# Fitting a nanobody to a bacterial DUF4258 protein

This site on a bacterial DUF4258 domain-containing protein posed a mixed chemical problem. Aromatic and aliphatic side chains lay among charged ones, beside the exposed edge of a strand. A binder had to cover the nonpolar surface without leaving charges or backbone groups deprived of partners.

Target sequence: MGRRRIARLVKAGEYQMTRHAYDQMIARDIFIRQVEDAVVNGRVAGRWAERDGEKLAIIGERFNGDFIKVVVKDSEIPKVITVCYPYEEID

Starting nanobody sequence: EVQLVESGGGLVQAGGSLRLSCAASGFTDDNTNNYWYRQAPGKQRVVVASITFLGKTQYSNSVKGRFTISRDNAKNTVYLQMNSLKPEDTAVYYCARFEILGDIVRLHWGQGTQVTVSS

The predicted pose of the binder on its target:
């Protein structure tokens, strides 16, 4: 699978979130469009190979000079695992 | 058995207006965001409007200033007021709302309502 496939699916709303990522998005007042735009247009800042799939950390701009970090798992249905600010540690 | 049912679509001339409704039932929480997506012929579905639990709204650049999302919590209904419609707004419009399923969260979709804007 790959970044283009993830971007296509996420843009169409065809993805899942962990409960943690959803709560993070709500708590930080981050709109779904900003998460989707980050995945589609953002810069890959990290990659991790795991037993059951690759994770991508993507940095995207939500407003002029404001950035968010989205961690997405590259699975058949993409899964957003983390939504946070770039200076926050990835759990 | 959660449900989202869209209504209010139809044929309208360019420059006209339509109001879409999305009636929700079966959801057990009030703490979710609501969205309108659209899918134009031959294109992928994209989000055009969102409203948070607290009432904050966001729009795609293509509809900003023309479309307004709103919510009536007493009726469990979300609306999309579409003004100054253009032929490029022709699409199936879907309302969506996150559904919490244990450890995962995913969008639940309505069946969609067709909007056709003639020139």
């Amino acid at each position: 699978m790959g970044r283009r496939r993830i971007a296509r699916l996420v843009k169409a709303g065809e993805y899942q979130m962990t409960r943690h990522a959803y709560d993070q998005m709500i708590a930080r007042d981050i709109f779904i469009r900003q998460v989707e735009d980050a995945v589609v247009n953002g810069r890959v800042a990290g990659r991790w190979a795991e037993r059951d799939g690759e994770k991508l950390a993507i940095i995207g701009e939500r407003f002029n000079g404001d950035f968010i970090k989205v961690v997405v798992k590259d699975s058949e249905i993409p899964k957003v695992i983390t939504v946070c600010y770039p200076y926050e540690e990835i759990d | 058995e959660v449900q989202l049912v869209e209504s209010g679509g139809g044929l309208v001339q360019a420059g006209g207006s339509l109001r879409l409704s999305c009636a929700a039932s079966g959801f057990t929480d009030d703490n979710t965001n609501n969205y309108w997506y659209r899918q134009a012929p031959g294109k992928q579905r994209v989000v055009v409007a969102s409203i948070t639990f607290l009432g904050k709204t966001q729009y795609s650049n293509s509809v900003k200033g023309r479309f307004t999302i709103s919510r009536d919590n007493a009726k469990n209904t979300v609306y999309l007021q579409m003004n100054s419609l253009k032929p490029e707004d022709t699409a199936v419009y879907y309302c969506a709302r996150f559904e919490i399923l244990g450890d995962i969260v995913r969008l639940h979709w309505g069946q969609g309502t067709q909007v056709t804007v003639s020139s």

All structures, and all verdicts on whether binding rose, fell or held, were computed rather than measured. Each mutant was built on the template, the best design up to that point. Edits were always in the nanobody, numbered sequentially rather than by an antibody scheme.

## Phenylalanine 98 to tyrosine, arginine 106 to asparagine

In the CDR3 loop, Phe98 nestled among target Met17, Tyr22, Met25 and Ile32, while Arg106 grazed Tyr15 and Gln16. Predicted affinity was far lower. No reliable pose emerged, but a hydroxyl may have been costly to bury in that largely nonpolar pocket.

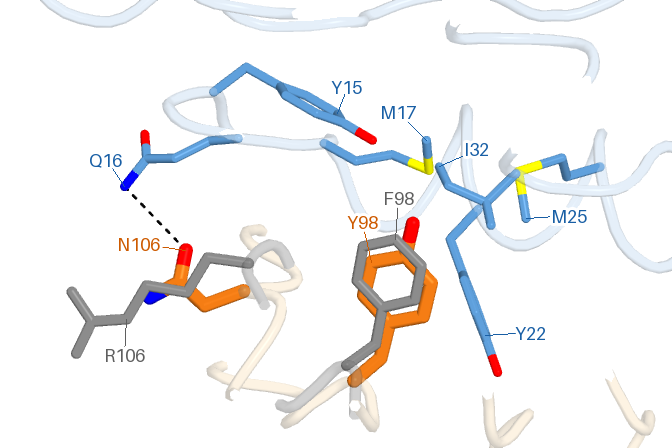
Phenylalanine 98 to tyrosine and arginine 106 to asparagine, with old side chains gray, new ones orange and target residues, including Gln16, Met17 and Tyr22, blue. These views use one predicted model apiece and draw its polar contacts as dashes; the description keeps to bonds found in a majority of the models.

## Asparagine 33 to proline, valine 105 to alanine

Asn33 in CDR1 brushed target Tyr22 and Ile26. Val105 in CDR3 shared a backbone hydrogen bond with target Met17 and leaned on Arg19 and Tyr22. Predicted affinity increased, and this mutant became the template. Pro33 packed against target Ile26, Ala105 kept the backbone bond and Tyr22 contact, and binder Ile100 also reached Tyr22. Either edit could have improved the fit.

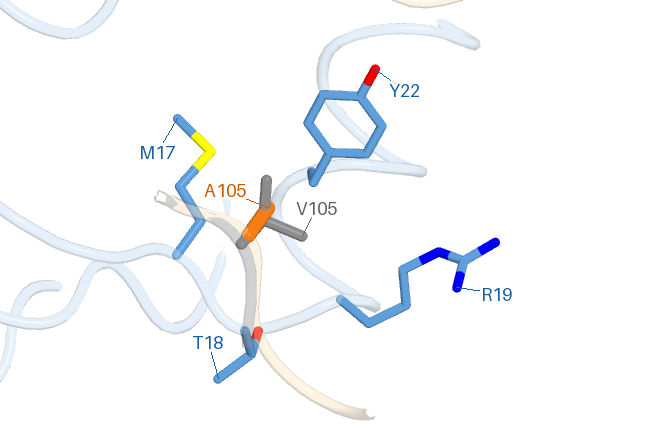
Valine 105 to alanine, beside target Met17, Arg19 and Tyr22.

## Phenylalanine 53 to serine, leucine 107 to phenylalanine

Phe53 in CDR2 had no steady partner, whereas Leu107 in CDR3 rested on target Gly13 and Ile32. Computed binding went down sharply. The complex could not be modelled with confidence, perhaps because the ring was too bulky for leucine's place.

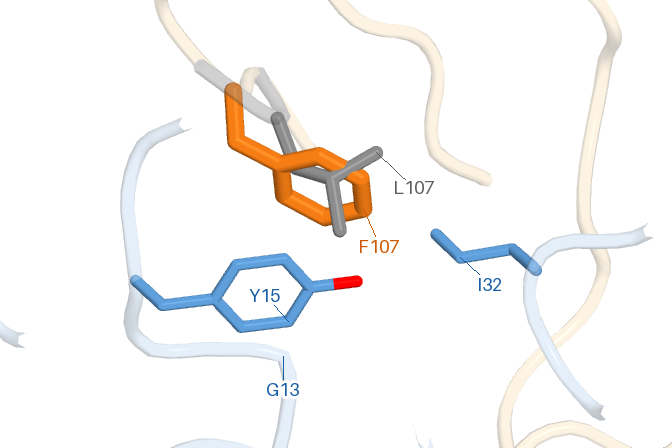
Leucine 107 to phenylalanine, overlaid on the template's pose near target Gly13 and Ile32.

## Glutamine 58 to aspartate, alanine 105 to valine, arginine 106 to serine

Gln58 in CDR2 touched target Phe31, Ala105 met Met17 and Tyr22, and Arg106 lay against Gln16. The predicted effect was strongly positive, and all three edits entered the template.

Asp58 kept the Phe31 contact and formed a salt bridge with target Arg33, which also bonded to the backbone of binder Tyr59. Val105 added packing against target Met17 and Arg19, and Ser106 stayed on Gln16. The new charge pair was a plausible cause, though it was not tested alone.

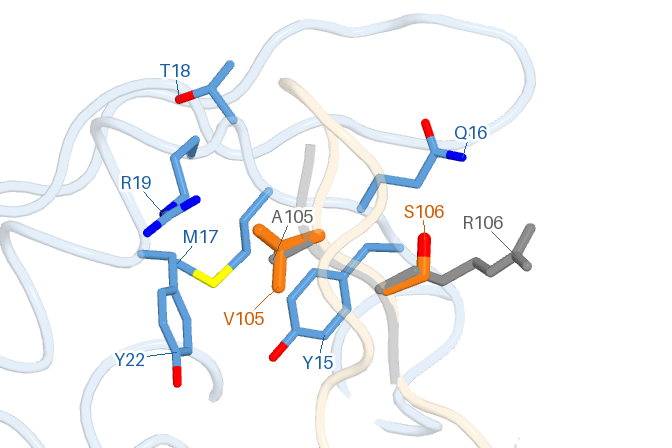
Alanine 105 to valine and arginine 106 to serine, near target Gln16, Met17, Arg19 and Tyr22.

## Threonine 57 to histidine, tyrosine 59 to glutamine, valine 105 to isoleucine

In CDR2, Thr57 skimmed target Phe31 and the Tyr59 backbone bonded to Arg33. Val105 covered target Met17, Arg19 and Tyr22. Predicted affinity decreased. Ile105 retained valine's contacts, but Gln59 lost the backbone bond and binder Phe98 left target Met25. Either loss may have mattered.

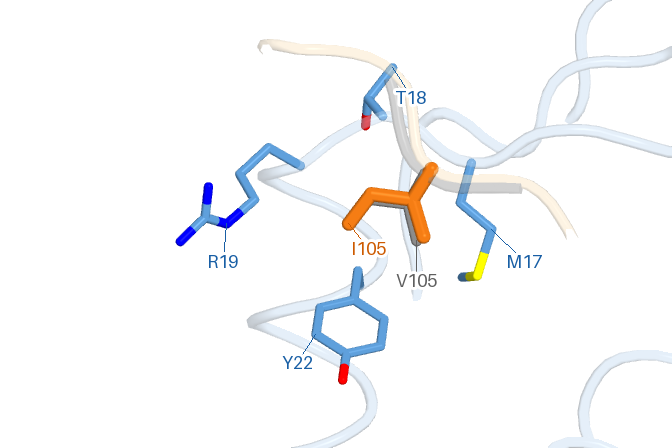
Valine 105 to isoleucine, with target Met17, Arg19 and Tyr22.

## Lysine 56 to histidine, aspartate 58 to glutamine

Lys56 and Asp58 in CDR2 formed salt bridges with target Asp29 and Arg33, respectively, and both touched Phe31. The edits were expected to hurt binding greatly. His56 still hydrogen-bonded to target Asp29, but both bridges and binder Tyr59's backbone bond vanished. Since the Phe31 packing survived, charge pairing was probably the important loss.

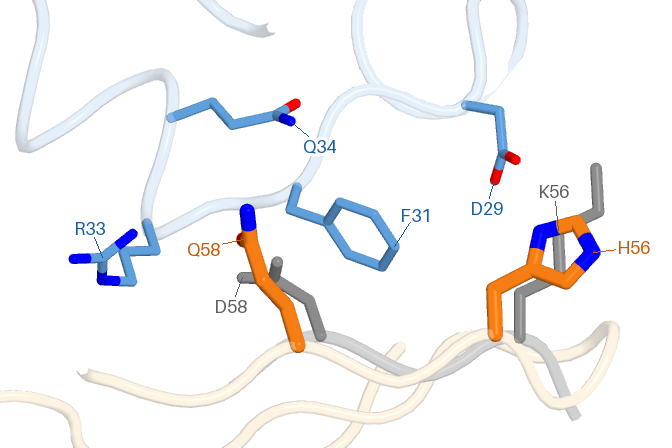
Lysine 56 to histidine and aspartate 58 to glutamine, facing target Asp29, Phe31 and Arg33.

## Tyrosine 35 to methionine, valine 105 to aspartate, serine 106 to asparagine

Tyr35 in CDR1 sat on target Ile32, Val105 on Met17, Arg19 and Tyr22, and Ser106 on Gln16. Computed binding went down. Met35 still reached Ile32 and Asn106 hydrogen-bonded to Gln16, but Asp105 kept only its backbone bond. A carboxylate likely suited this patch poorly, although contacts shifted elsewhere too.

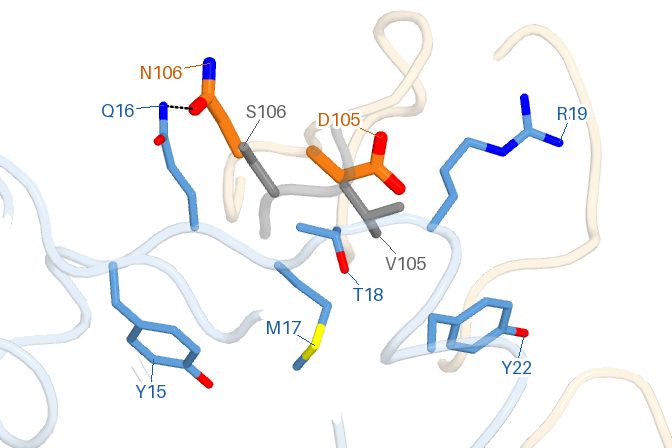
Valine 105 to aspartate and serine 106 to asparagine, near target Gln16, Met17 and Tyr22.

## Tyrosine 35 to phenylalanine, threonine 57 to glutamate

Tyr35 contacted target Ile32, and Thr57 only just reached Phe31. Predicted affinity was about the same, so the template stayed. Both replacements kept those contacts, suggesting that the tyrosine hydroxyl was dispensable.

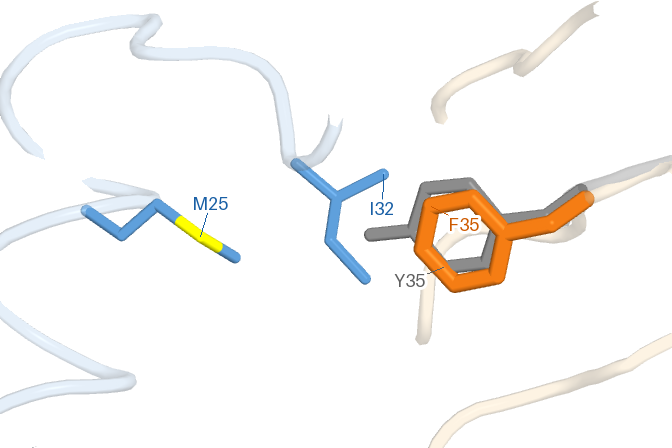
Tyrosine 35 to phenylalanine, beside target Met25 and Ile32.

## Threonine 52 to glutamine, isoleucine 104 to leucine

Thr52 in CDR2 grazed target Phe31, while Ile104 in CDR3 lay across Gln16 and Lys79. The predicted effect was neutral. Gln52 packed against Phe31 and Leu104 kept only Lys79, so a small gain and loss may have cancelled.

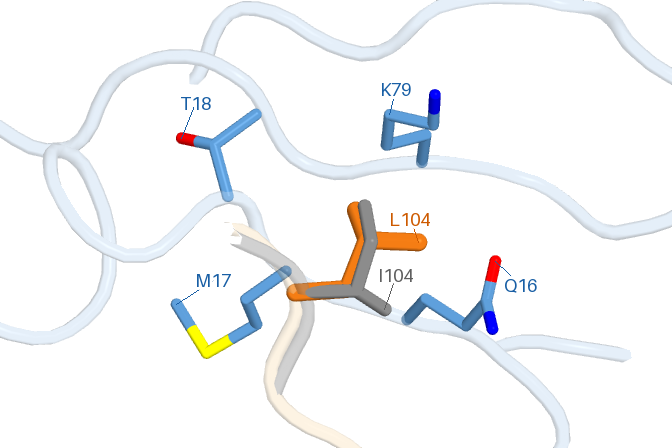
Isoleucine 104 to leucine, near target Gln16 and Lys79.

## Aspartate 103 to isoleucine, leucine 107 to glutamate

Asp103 in CDR3 bonded backbone to backbone with target Arg19, and Leu107 covered Gly13 and Ile32. Predicted affinity decreased steeply. There was no trustworthy pose to inspect, but placing a charge on leucine's nonpolar patch was a likely cost.

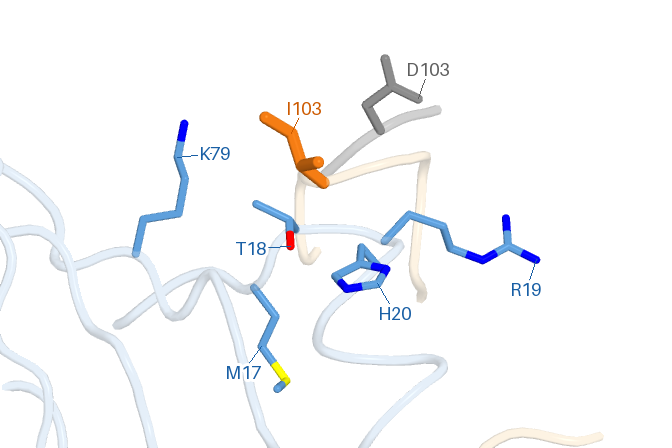
Aspartate 103 to isoleucine, overlaid on the template's pose near target Thr18, Arg19 and His20.

## Threonine 57 to phenylalanine, aspartate 103 to tyrosine

Thr57 lay at the fringe of target Phe31, and Asp103 paired with the Arg19 backbone. Computed binding held roughly steady. Phe57 remained peripheral and Tyr103 preserved the bond, presumably because it required only main-chain atoms.

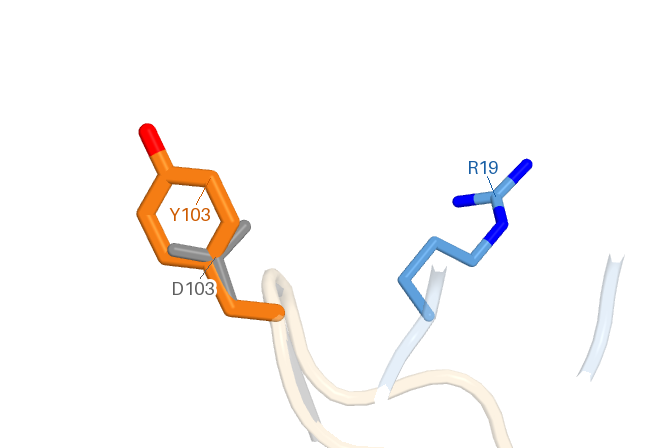
Aspartate 103 to tyrosine, beside target Arg19.

## Aspartate 58 to lysine, leucine 107 to valine

Asp58 engaged target Arg33 and Phe31, while Leu107 touched Gly13 and Ile32. The predicted effect was strongly negative. No dependable pose was found. Lysine may have repelled Arg33, and valine may have been too short to replace leucine.

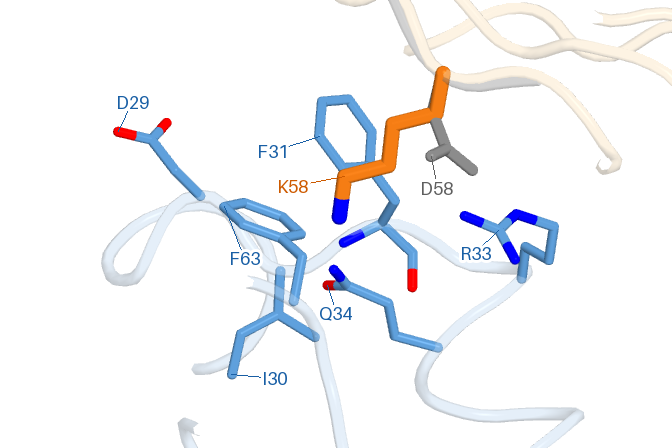
Aspartate 58 to lysine, overlaid on the template's pose near target Phe31 and Arg33.

## Aspartate 58 to glycine, isoleucine 100 to aspartate, aspartate 103 to tyrosine

Asp58 bridged to target Arg33, Ile100 in CDR3 rested on Arg19 and Tyr22, and Asp103 held the Arg19 backbone. Predicted affinity was much lower. Tyr103 kept its bond, Asp100 traded packing for a salt bridge with Arg19, and Gly58 lost Arg33. The new charge pair apparently could not repay those losses.

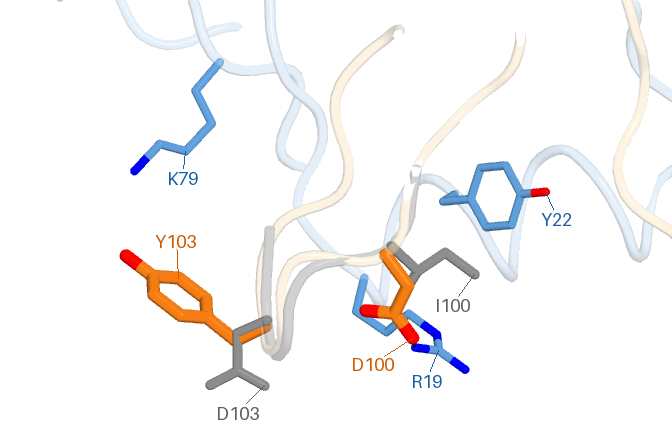
Isoleucine 100 to aspartate and aspartate 103 to tyrosine, with target Arg19, Tyr22 and Lys79.

## Isoleucine 100 to threonine, glycine 102 to alanine

Ile100 touched target Arg19 and Tyr22, and nearby Gly102 brushed Arg19. Predicted affinity hardly moved. Thr100 kept only Arg19 and Ala102 had no stable contact, suggesting that position 100 did not need to reach Tyr22.

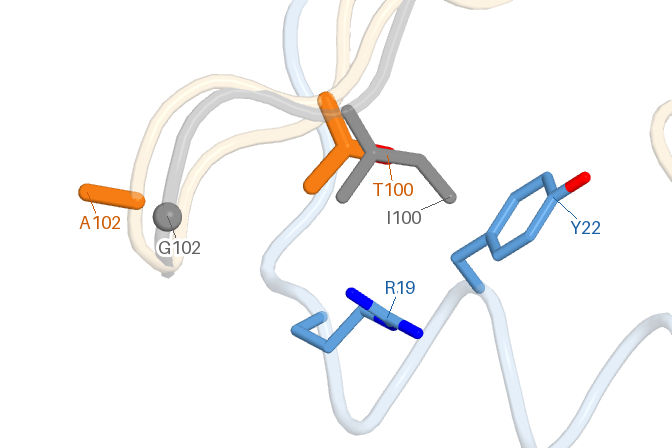
Isoleucine 100 to threonine and glycine 102 to alanine, near target Arg19 and Tyr22.

## Aspartate 58 to tyrosine, isoleucine 104 to asparagine

Asp58 paired with target Arg33 beside Phe31, and Ile104 spanned Gln16 and Lys79. Computed binding went down a long way. Tyr58 touched target Phe31, Arg33 and Phe63 and hydrogen-bonded to Arg33, while Asn104 swapped its packing for a hydrogen bond to Lys79. These contacts seemingly could not replace the salt bridge and binder Tyr59's backbone bond, both of which disappeared.

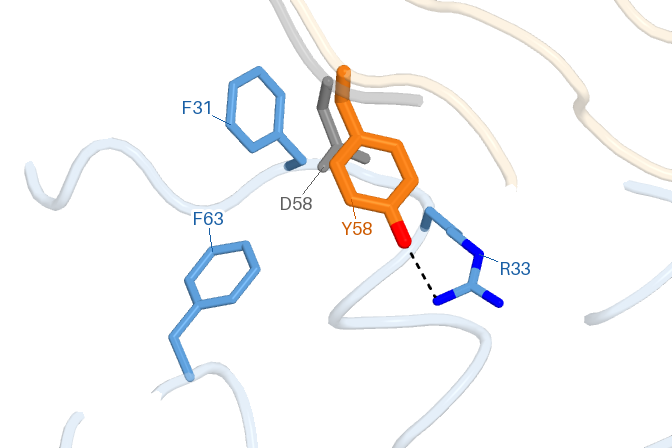
Aspartate 58 to tyrosine, among target Phe31, Arg33 and Phe63.

## Aspartate 29 to phenylalanine, valine 105 to alanine

The binder's own Asp29, in CDR1, had no steady partner, while Val105 lay against target Met17, Arg19 and Tyr22. Predicted affinity was higher, and both edits joined the template. Phe29 made no lasting contact either, and Ala105 kept just the Met17 backbone bond and Tyr22 packing. The contacts did not explain the gain.

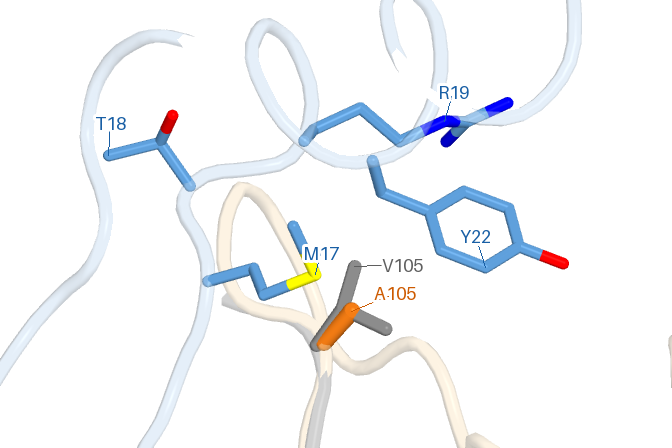
Valine 105 to alanine, alongside target Met17, Arg19 and Tyr22.

## Aspartate 30 to serine, serine 106 to threonine

Asp30 in CDR1 lacked a regular contact, and Ser106 now only skimmed target Gln16. The edits were expected neither to help nor to hurt. Ser30 stayed free, and Thr106 packed against Gln16, apparently to little benefit.

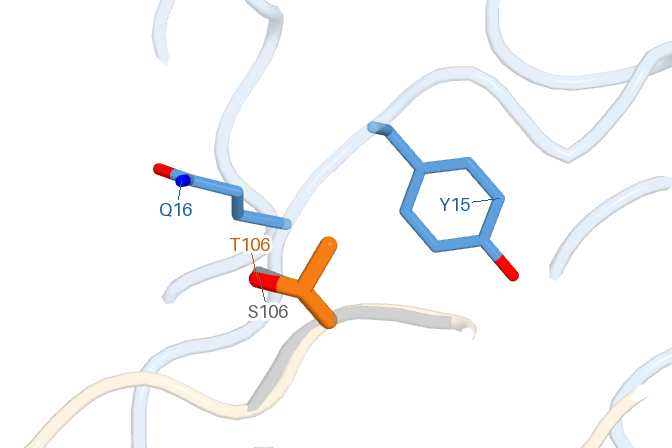
Serine 106 to threonine, beside target Tyr15 and Gln16.

## Asparagine 31 to aspartate, asparagine 34 to methionine

Neither CDR1 asparagine touched the target consistently. Computed binding was essentially unchanged. The replacements found no partners either, which probably explained the tolerance.

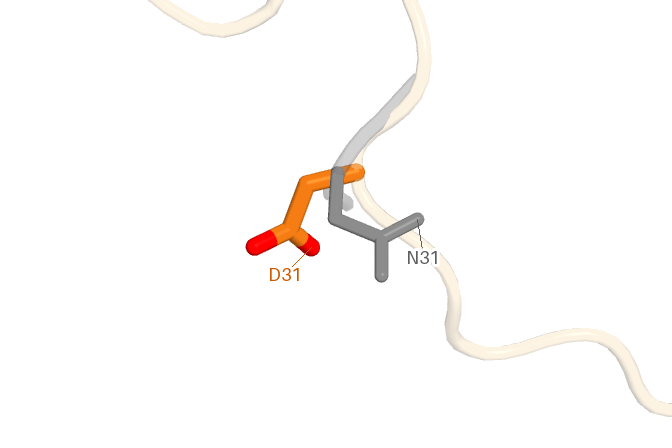
Asparagine 31 to aspartate, with no target residue close enough to draw.

## Tyrosine 35 to arginine, isoleucine 100 to valine

Tyr35 rested on target Ile32, and Ile100 on Arg19 and Tyr22. Predicted affinity decreased greatly. Val100 kept its packing, but Arg35 left Ile32 for a salt bridge with target Glu36, which lost its hydrogen bond and packing with binder Tyr37. Arginine probably disrupted more than it added.

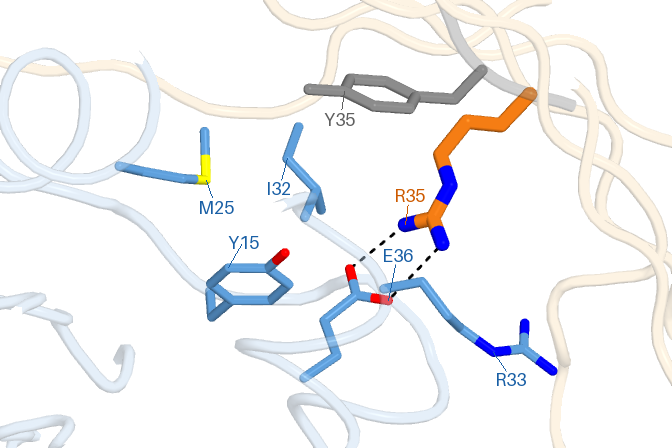
Tyrosine 35 to arginine, near target Ile32, Arg33 and Glu36.

## The final template and what this target wanted

The best design came from aspartate 29 to phenylalanine with valine 105 to alanine. It also carried asparagine 33 to proline, glutamine 58 to aspartate and arginine 106 to serine. Its predicted affinity was far higher than the starting nanobody's, and its interface was modelled with confidence.

Final sequence: EVQLVESGGGLVQAGGSLRLSCAASGFTFDNTPNYWYRQAPGKQRVVVASITFLGKTDYSNSVKGRFTISRDNAKNTVYLQMNSLKPEDTAVYYCARFEILGDIASLHWGQGTQVTVSS

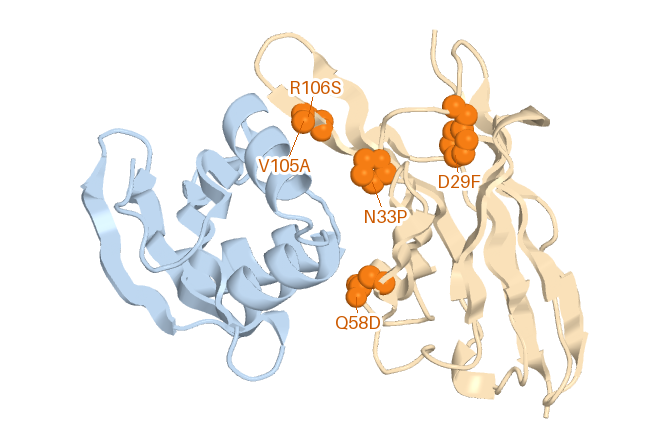
The final complex, with the target pale blue, the binder pale orange and side chains that differ from the start as orange spheres.

Because edits always came in groups, preferences at single positions remained inferences. The predictions most consistently favored aspartate at binder position 58, opposite target Arg33, alongside Lys56 opposite target Asp29. Every mutant that removed Asp58 had far lower predicted affinity.

Around target Ile32, the predictions favored nonpolar cover from binder Phe98, Leu107 and tyrosine or phenylalanine at 35, with Pro33 on target Ile26. Binder positions 103 and 105 supplied backbone bonds to target Arg19 and Met17. The first accepted aspartate or tyrosine, while the second did best with alanine or valine. The unedited framework residues Tyr37, Gln44 and Arg45 added polar links to target Glu36, Arg8 and Glu14.

The predictions disfavored mutants that put a charge at 35, 105 or 107, resized Leu107 or added a hydroxyl to Phe98. New salt bridges gained at the expense of existing packing accompanied lower computed binding, so the favored designs paired the target's charges while keeping its nonpolar surface covered.